# Design review: a minibinder for a HybE chaperone

The target is a HybE-family [NiFe] hydrogenase assembly chaperone from Nevskiaceae.

Target sequence: MNRPGPAELARRGEELANVFREIAATRMAGMPLLNPALQVEAIGFAPCSGADEDAVLGILLTPWCMNLIYLAQDESVLAAPGASRLHELGAEHYSFIGAHEPAFGAYEMCSLYSPVFEFSAQEVARAVALEVLRCLRQPQEEIEQPSRRRLLLGGGVATRP

Starting binder: DEEELFRYFVNNFLFLLEAMYENDDKEALEEFRKEFRKESSKLSEERRELAEEMLEWLEKEMR

This is the structural model for those sequences.
Amino acid sequence: MNRPGPAELARRGEELANVFREIAATRMAGMPLLNPALQVEAIGFAPCSGADEDAVLGILLTPWCMNLIYLAQDESVLAAPGASRLHELGAEHYSFIGAHEPAFGAYEMCSLYSPVFEFSAQEVARAVALEVLRCLRQPQEEIEQPSRRRLLLGGGVATRP
Amino acid sequence: DEEELFRYFVNNFLFLLEAMYENDDKEALEEFRKEFRKESSKLSEERRELAEEMLEWLEKEMR
């Protein structure tokens, strides 16, 4: 099996969303953390630039969390489930945790928001996710609003010694 | 940072849920609860209560 190219890998974001729609309908049904105004959505999955050009970054929004998702062509380079590793995104370092879903494969995630009760509607959450991605994908000196920097700082980093 | 700790809890809860759904590993739940109690004093009362509610929900679903 050939490894996917970056564009094909980016399309896998919707595959991950489909897996999580099933999770939302089954093992997460009724869980206290759910925001009923939200649905699972893959947002802004696109190839990384620079040193990680063989990878894809996007956001998975669910009724219980908003996570950055990192996908790789070669899944063997990803952190083992539960383990973490650092990625440099924009001007900051972010700790991603390895994850695995049988119906999808391996990926890494970094929590931006959990819980997600503060988002009153899908379009509000989507707008926040898109702005986070825009900020992460631009050079530091081009950040247009200080409040968007606060979004990144408020949502982006889990570090453990 | 309390917010980072809670996000870490939610992510690990999701891994636990997957493990229990796939393997019905009730011992993993007890180990997770034990680990959570070691760190729970670092969370606000609100976050601690939500975390306990999530764990109680999971115990109910697996019984």

Every structure and binding effect described here is a computational prediction, not a measurement.

## 1. F13L

With F13L, the binder is predicted to bind less tightly than the starting baseline. Its Phe13, on helix 1, rests against the target's Met31, a favorable pairing of aromatic ring and sulfur-bearing side chain. Leucine may cover that methionine less well, though the mutant cannot be placed reliably.

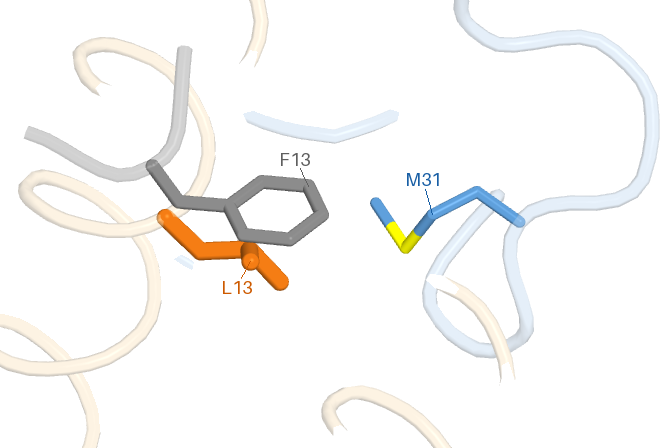
F13L beside target Met31, with the old side chain gray, the new one orange and the target blue. Throughout, dashed lines are the polar contacts of just the one model drawn; the text follows the consensus of the predictions, so the two can differ.

## 2. V10N, F15L, E53W

The V10N/F15L/E53W mutant's predicted binding underperforms the baseline. Binder Val10 normally meets target Leu33 and Ser114, Phe15 meets Ile97 and Met109, and Glu53 meets Pro32. Added polarity and a lost ring could weaken the hydrophobic patches, but the new pose is uncertain and no edit is isolated.

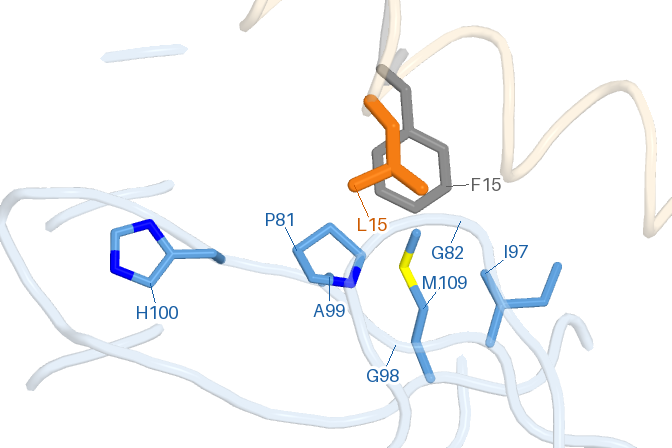
F15L near target Ile97 and Met109.

## 3. F13S

F13S weakens predicted binding. Small, polar serine offers little to replace the ring against target Met31, and no dependable pose emerges. Since leucine also falls short, binder position 13 may prefer an aromatic side chain.

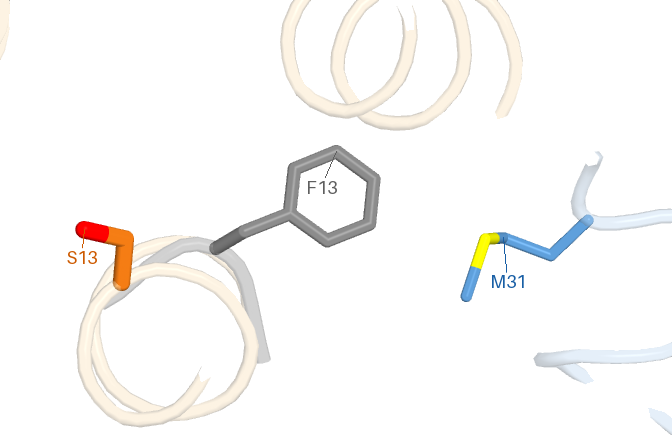
F13S beside target Met31.

## 4. E61K

Mutant E61K is predicted to be affinity-enhancing and becomes the baseline. Glu61, on binder helix 3, has no stable partner, whereas Lys61 lies against target Arg27. Both are positive, so attraction between them cannot explain the gain. The accompanying shift in pose may matter more: binder Trp57 gains a hydrogen bond to the target's Ala29 backbone, although helix 1 gives up some packing.

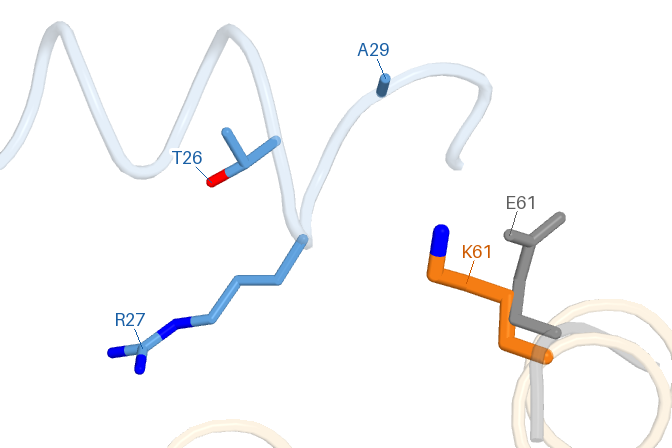
E61K near target Thr26, Arg27 and Ala29.

## 5. R7V, L14Q

The R7V/L14Q mutant looks like a step backward in the predictions. In the baseline, binder Arg7 hydrogen-bonds to the target's Leu112 backbone and touches Tyr113, while binder Leu14 meets target Trp64. Valine cannot supply that bond, and glutamine puts a polar group at a hydrophobic contact. Either could hurt, but the mutant's placement is unresolved.

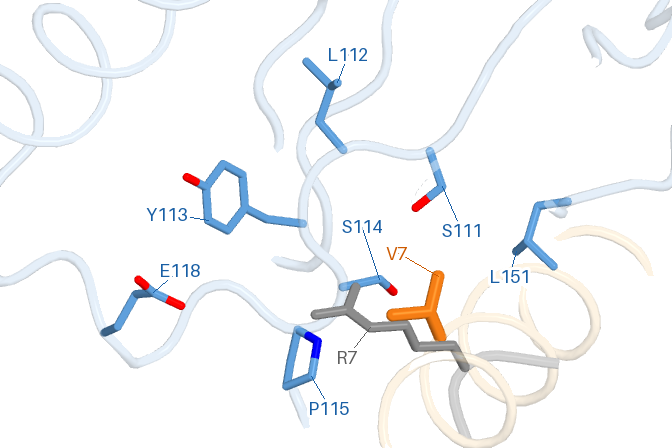
R7V near target Leu112, Tyr113 and Ser114.

## 6. V10A, M54Y, K61Y

With V10A, M54Y and K61Y, the binder is expected to bind far less tightly. Its Val10 and Met54 both contact target Leu33 in the baseline, and its Lys61 contacts target Arg27. Alanine may leave a gap while Tyr54 crowds the same patch, though there is no trustworthy pose to confirm either idea.

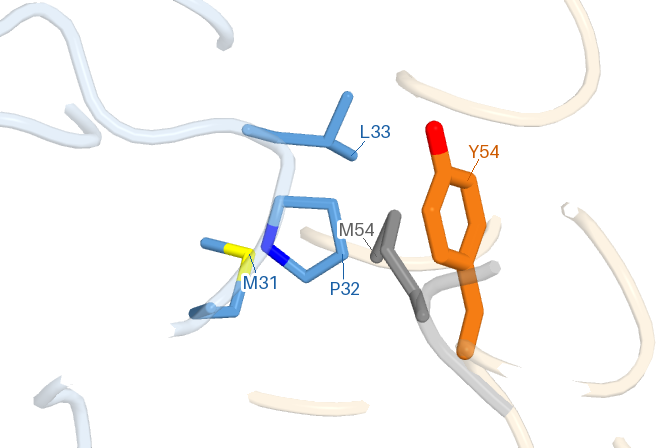
M54Y beside target Met31, Pro32 and Leu33.

## 7. R7F, V10Q

The R7F/V10Q mutant's computed binding falls below the baseline. In a shifted pose, binder Phe7 trades arginine's bond to the target's Leu112 backbone for packing against Ile97, Cys110 and Ser111. Binder Gln10 hydrogen-bonds to target Ser114 but leaves Leu33, and binder Leu14 loses target Trp64. The new contacts apparently do not repay those lost.

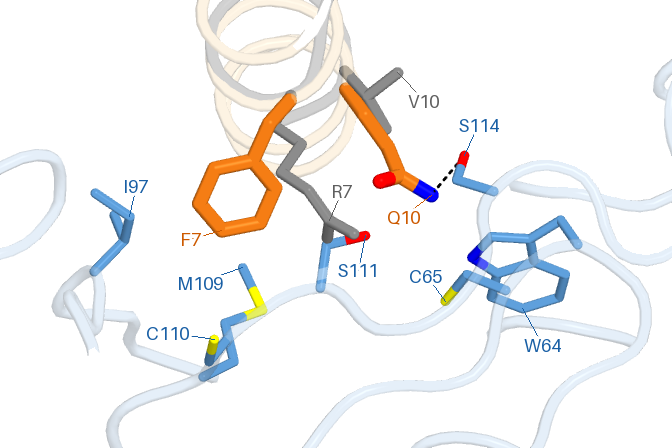
R7F and V10Q near target Ile97, Cys110, Ser111 and Ser114, with the old binder laid onto the new pose.

## 8. E53W

E53W alone weakens modelled binding. Both side chains touch target Pro32, so the large ring finds no additional partner. Elsewhere, the binder gains packing against target Met28 and Met31 and loses it against Phe117. These mixed changes do not clearly explain the decline.

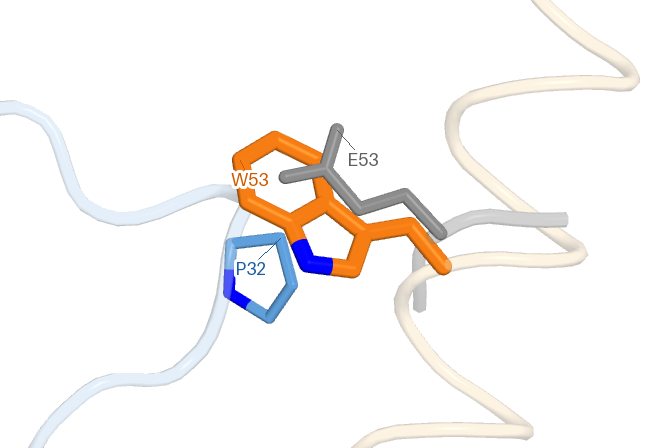
E53W beside target Pro32.

## 9. N11H

Mutant N11H is predicted to be roughly affinity-preserving and is not kept. Binder Asn11 hydrogen-bonds to target Ser111 and Ser114, while histidine only grazes those serines and Ile97. The bonds therefore seem to contribute little net strength in this baseline.

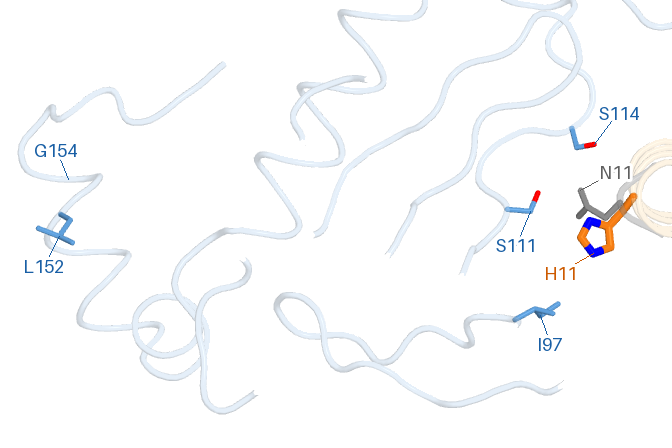
N11H near target Ile97, Ser111 and Ser114.

## 10. N12K, E18Y

The N12K/E18Y mutant looks like an improvement in the predictions, and both edits carry forward. Binder Glu18 sits near the like-charged target Glu101. Tyrosine removes that repulsion, nestles against target Phe20, Met28 and Met109, and hydrogen-bonds to Trp64, although helix 3 sheds some contacts. Binder position 12 has no lasting contact before or after, making E18Y the likelier contributor, but it is not tested alone.

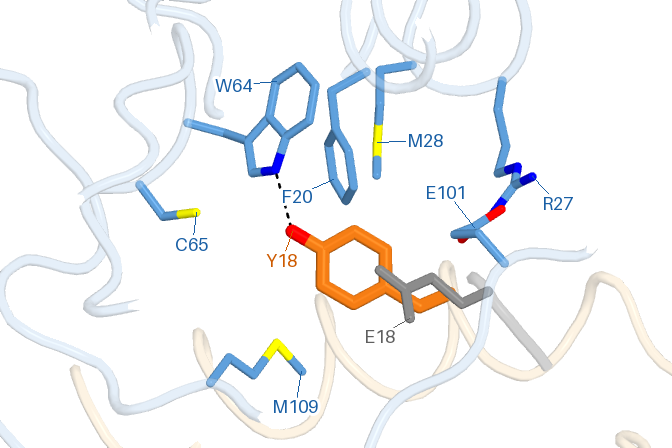
E18Y among target Phe20, Met28, Trp64, Glu101 and Met109.

## 11. R47N

With R47N, the binder is predicted to bind about as tightly, and the baseline stands. Neither side chain engages the target steadily in this background, consistent with the neutral result.

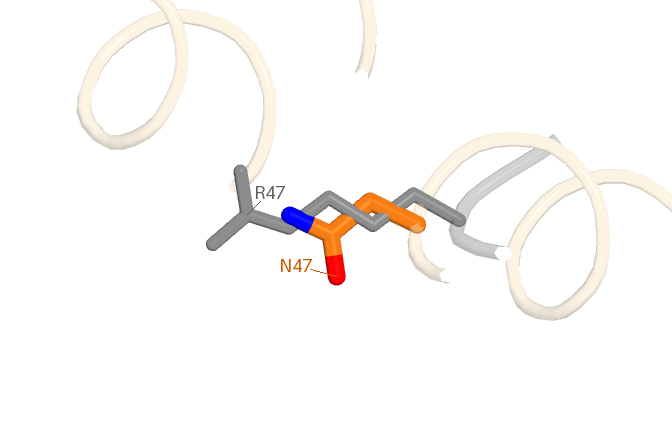
R47N, with no target residue close enough to draw.

## 12. R7Q, F32I, W57F

The R7Q/F32I/W57F mutant's predicted binding outperforms the baseline, which it replaces. Binder Phe57 loses tryptophan's bond to the target's Gly30 backbone and its contact with Met28, but lies along the loop from Ala29 to Pro32. A smaller ring seems sufficient there.

Binder Gln7 gives up arginine's bond to the target backbone, here at Gly154, and only brushes Tyr113 and Ser114. Binder position 32 stays off the interface. Meanwhile, binder Leu14 gains target Met31 as binder Phe13 withdraws. No single edit can take the credit.

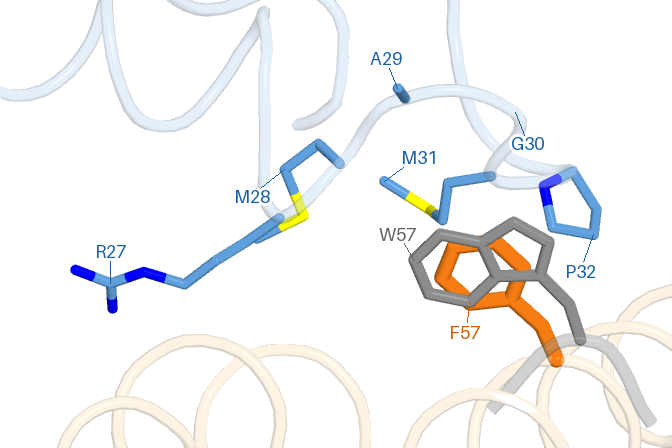
W57F along target Ala29, Gly30, Met31 and Pro32.

## 13. Y18F, E22Q

Y18F with E22Q sharply weakens predicted binding. Binder Phe18 still meets target Phe20, Met28 and Trp64, but loses Met109 and the hydrogen bonds to Trp64 and Arg27, the latter made through the binder's backbone. Binder Gln22 adds a bond to the target's His100 backbone, where glutamate has no steady contact. The missing tyrosine hydroxyl is a plausible cause, though the edits are not separated.

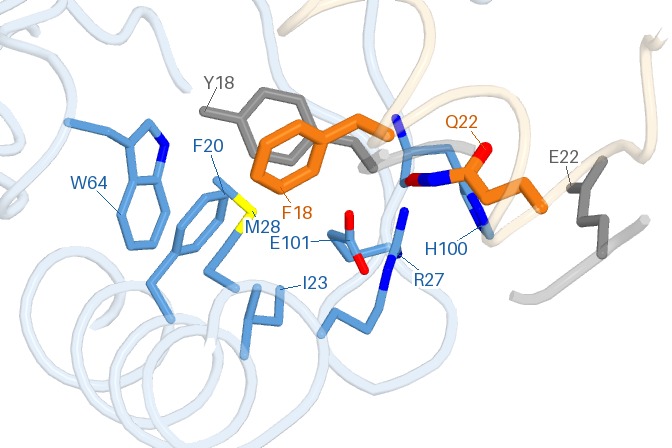
Y18F and E22Q near target Phe20, Trp64 and His100.

## 14. D1N, L14M, D24I

Mutant D1N/L14M/D24I is computed to be strongly affinity-lowering. Binder Met14 keeps leucine's contacts with target Met31 and Trp64 and adds Leu33, but the pose shifts and binder Phe6 leaves target Pro115. Both aspartate edits remove negative charge from binder loops outside the interface. The contacts do not readily explain so large a drop.

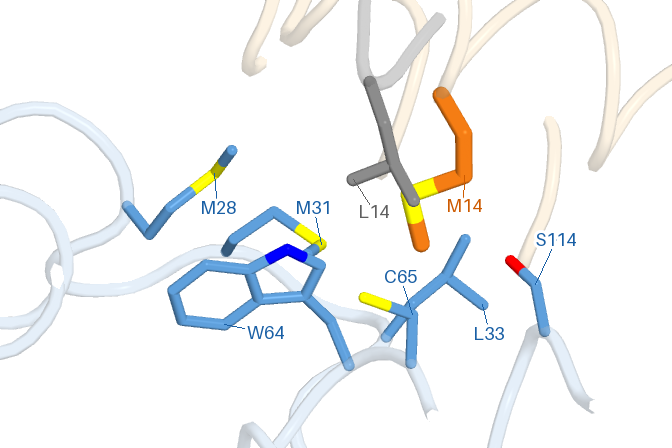
L14M among target Met31, Leu33 and Trp64.

## 15. V10I, Y18F, Y21F

Frankly, the V10I/Y18F/Y21F mutant looks like a large step backward in predicted binding. Binder Ile10 keeps target Leu33 and Ser114 but loses Pro115. Binder Phe18 again lacks the bonds to target Trp64 and Arg27, and binder Phe21 loses target His100 and Pro102. Both rings remain in contact, suggesting that packing alone cannot replace the tyrosines' hydrogen bonds, although V10I may contribute too.

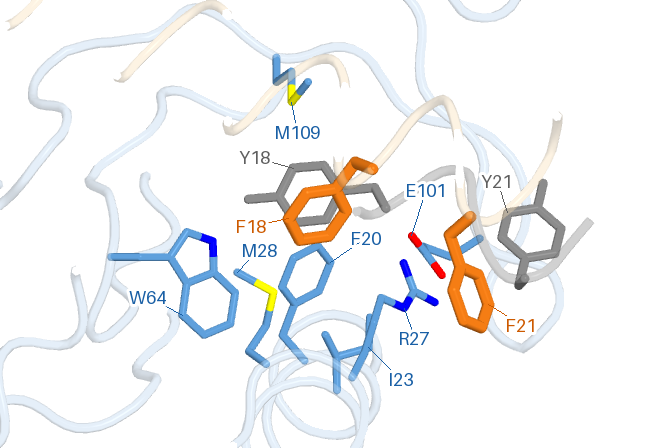
Y18F and Y21F near target Phe20, Arg27 and Trp64.

## 16. Y21F

With Y21F alone, the binder is predicted to bind less tightly. Its ring stays against target Arg27 but loses Pro102 and the hydrogen bonds to the backbone and side chain of His100. This isolates the value of the hydroxyl. The decline is smaller than the previous mutant's, implying an additional cost there from V10I, Y18F or both.

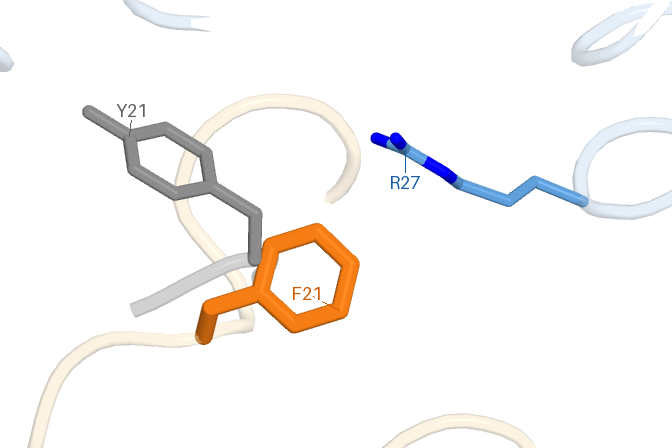
Y21F beside target Arg27, with the old binder laid onto the new pose.

## What the predictions favor

The best design is mutant 12, which carries R7Q, N12K, E18Y, F32I, W57F and E61K. It is predicted to bind far better than the start, with a confidently modelled interface.

Final binder: DEEELFQYFVNKFLFLLYAMYENDDKEALEEIRKEFRKESSKLSEERRELAEEMLEFLEKKMR

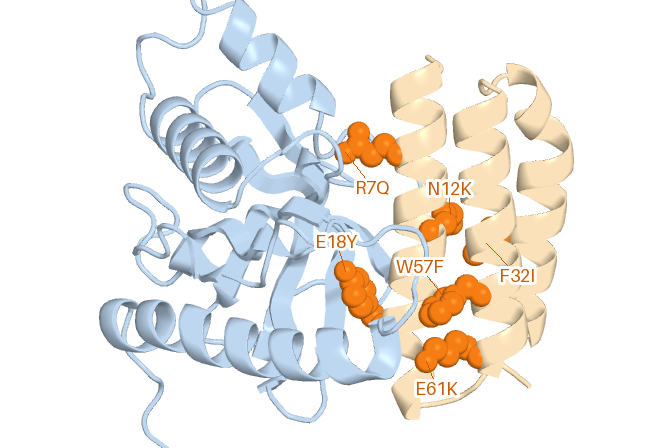
The final complex, with the target pale blue, the binder pale orange and side chains that differ from the start as orange spheres.

The predictions favor a hydrophobic face on binder helices 1 and 3, anchored by tyrosines that both pack and hydrogen-bond. Binder Tyr18 fits among target Phe20, Met28, Trp64 and Met109, while binder Tyr21 spans target Arg27, His100 and Pro102. Nonpolar Val10, Leu14 and Phe15 on the binder cover target Leu33, Trp64 and Ile97, respectively, though their edits are only tested in combination. On helix 3, Leu50, Met54 and an aromatic residue at 57 cover the target's Ala29 to Leu33 loop. Binder Phe13 and Lys61 are also favored by single edits, despite lacking steady contacts in the final model.

The predictions argue against removing either tyrosine hydroxyl, placing an acid at binder position 18 near target Glu101, shrinking binder Phe13 or putting tryptophan at 53. Polar side chains at binder positions 10 and 14 also deserve caution, since every mutant carrying one is predicted to bind more weakly.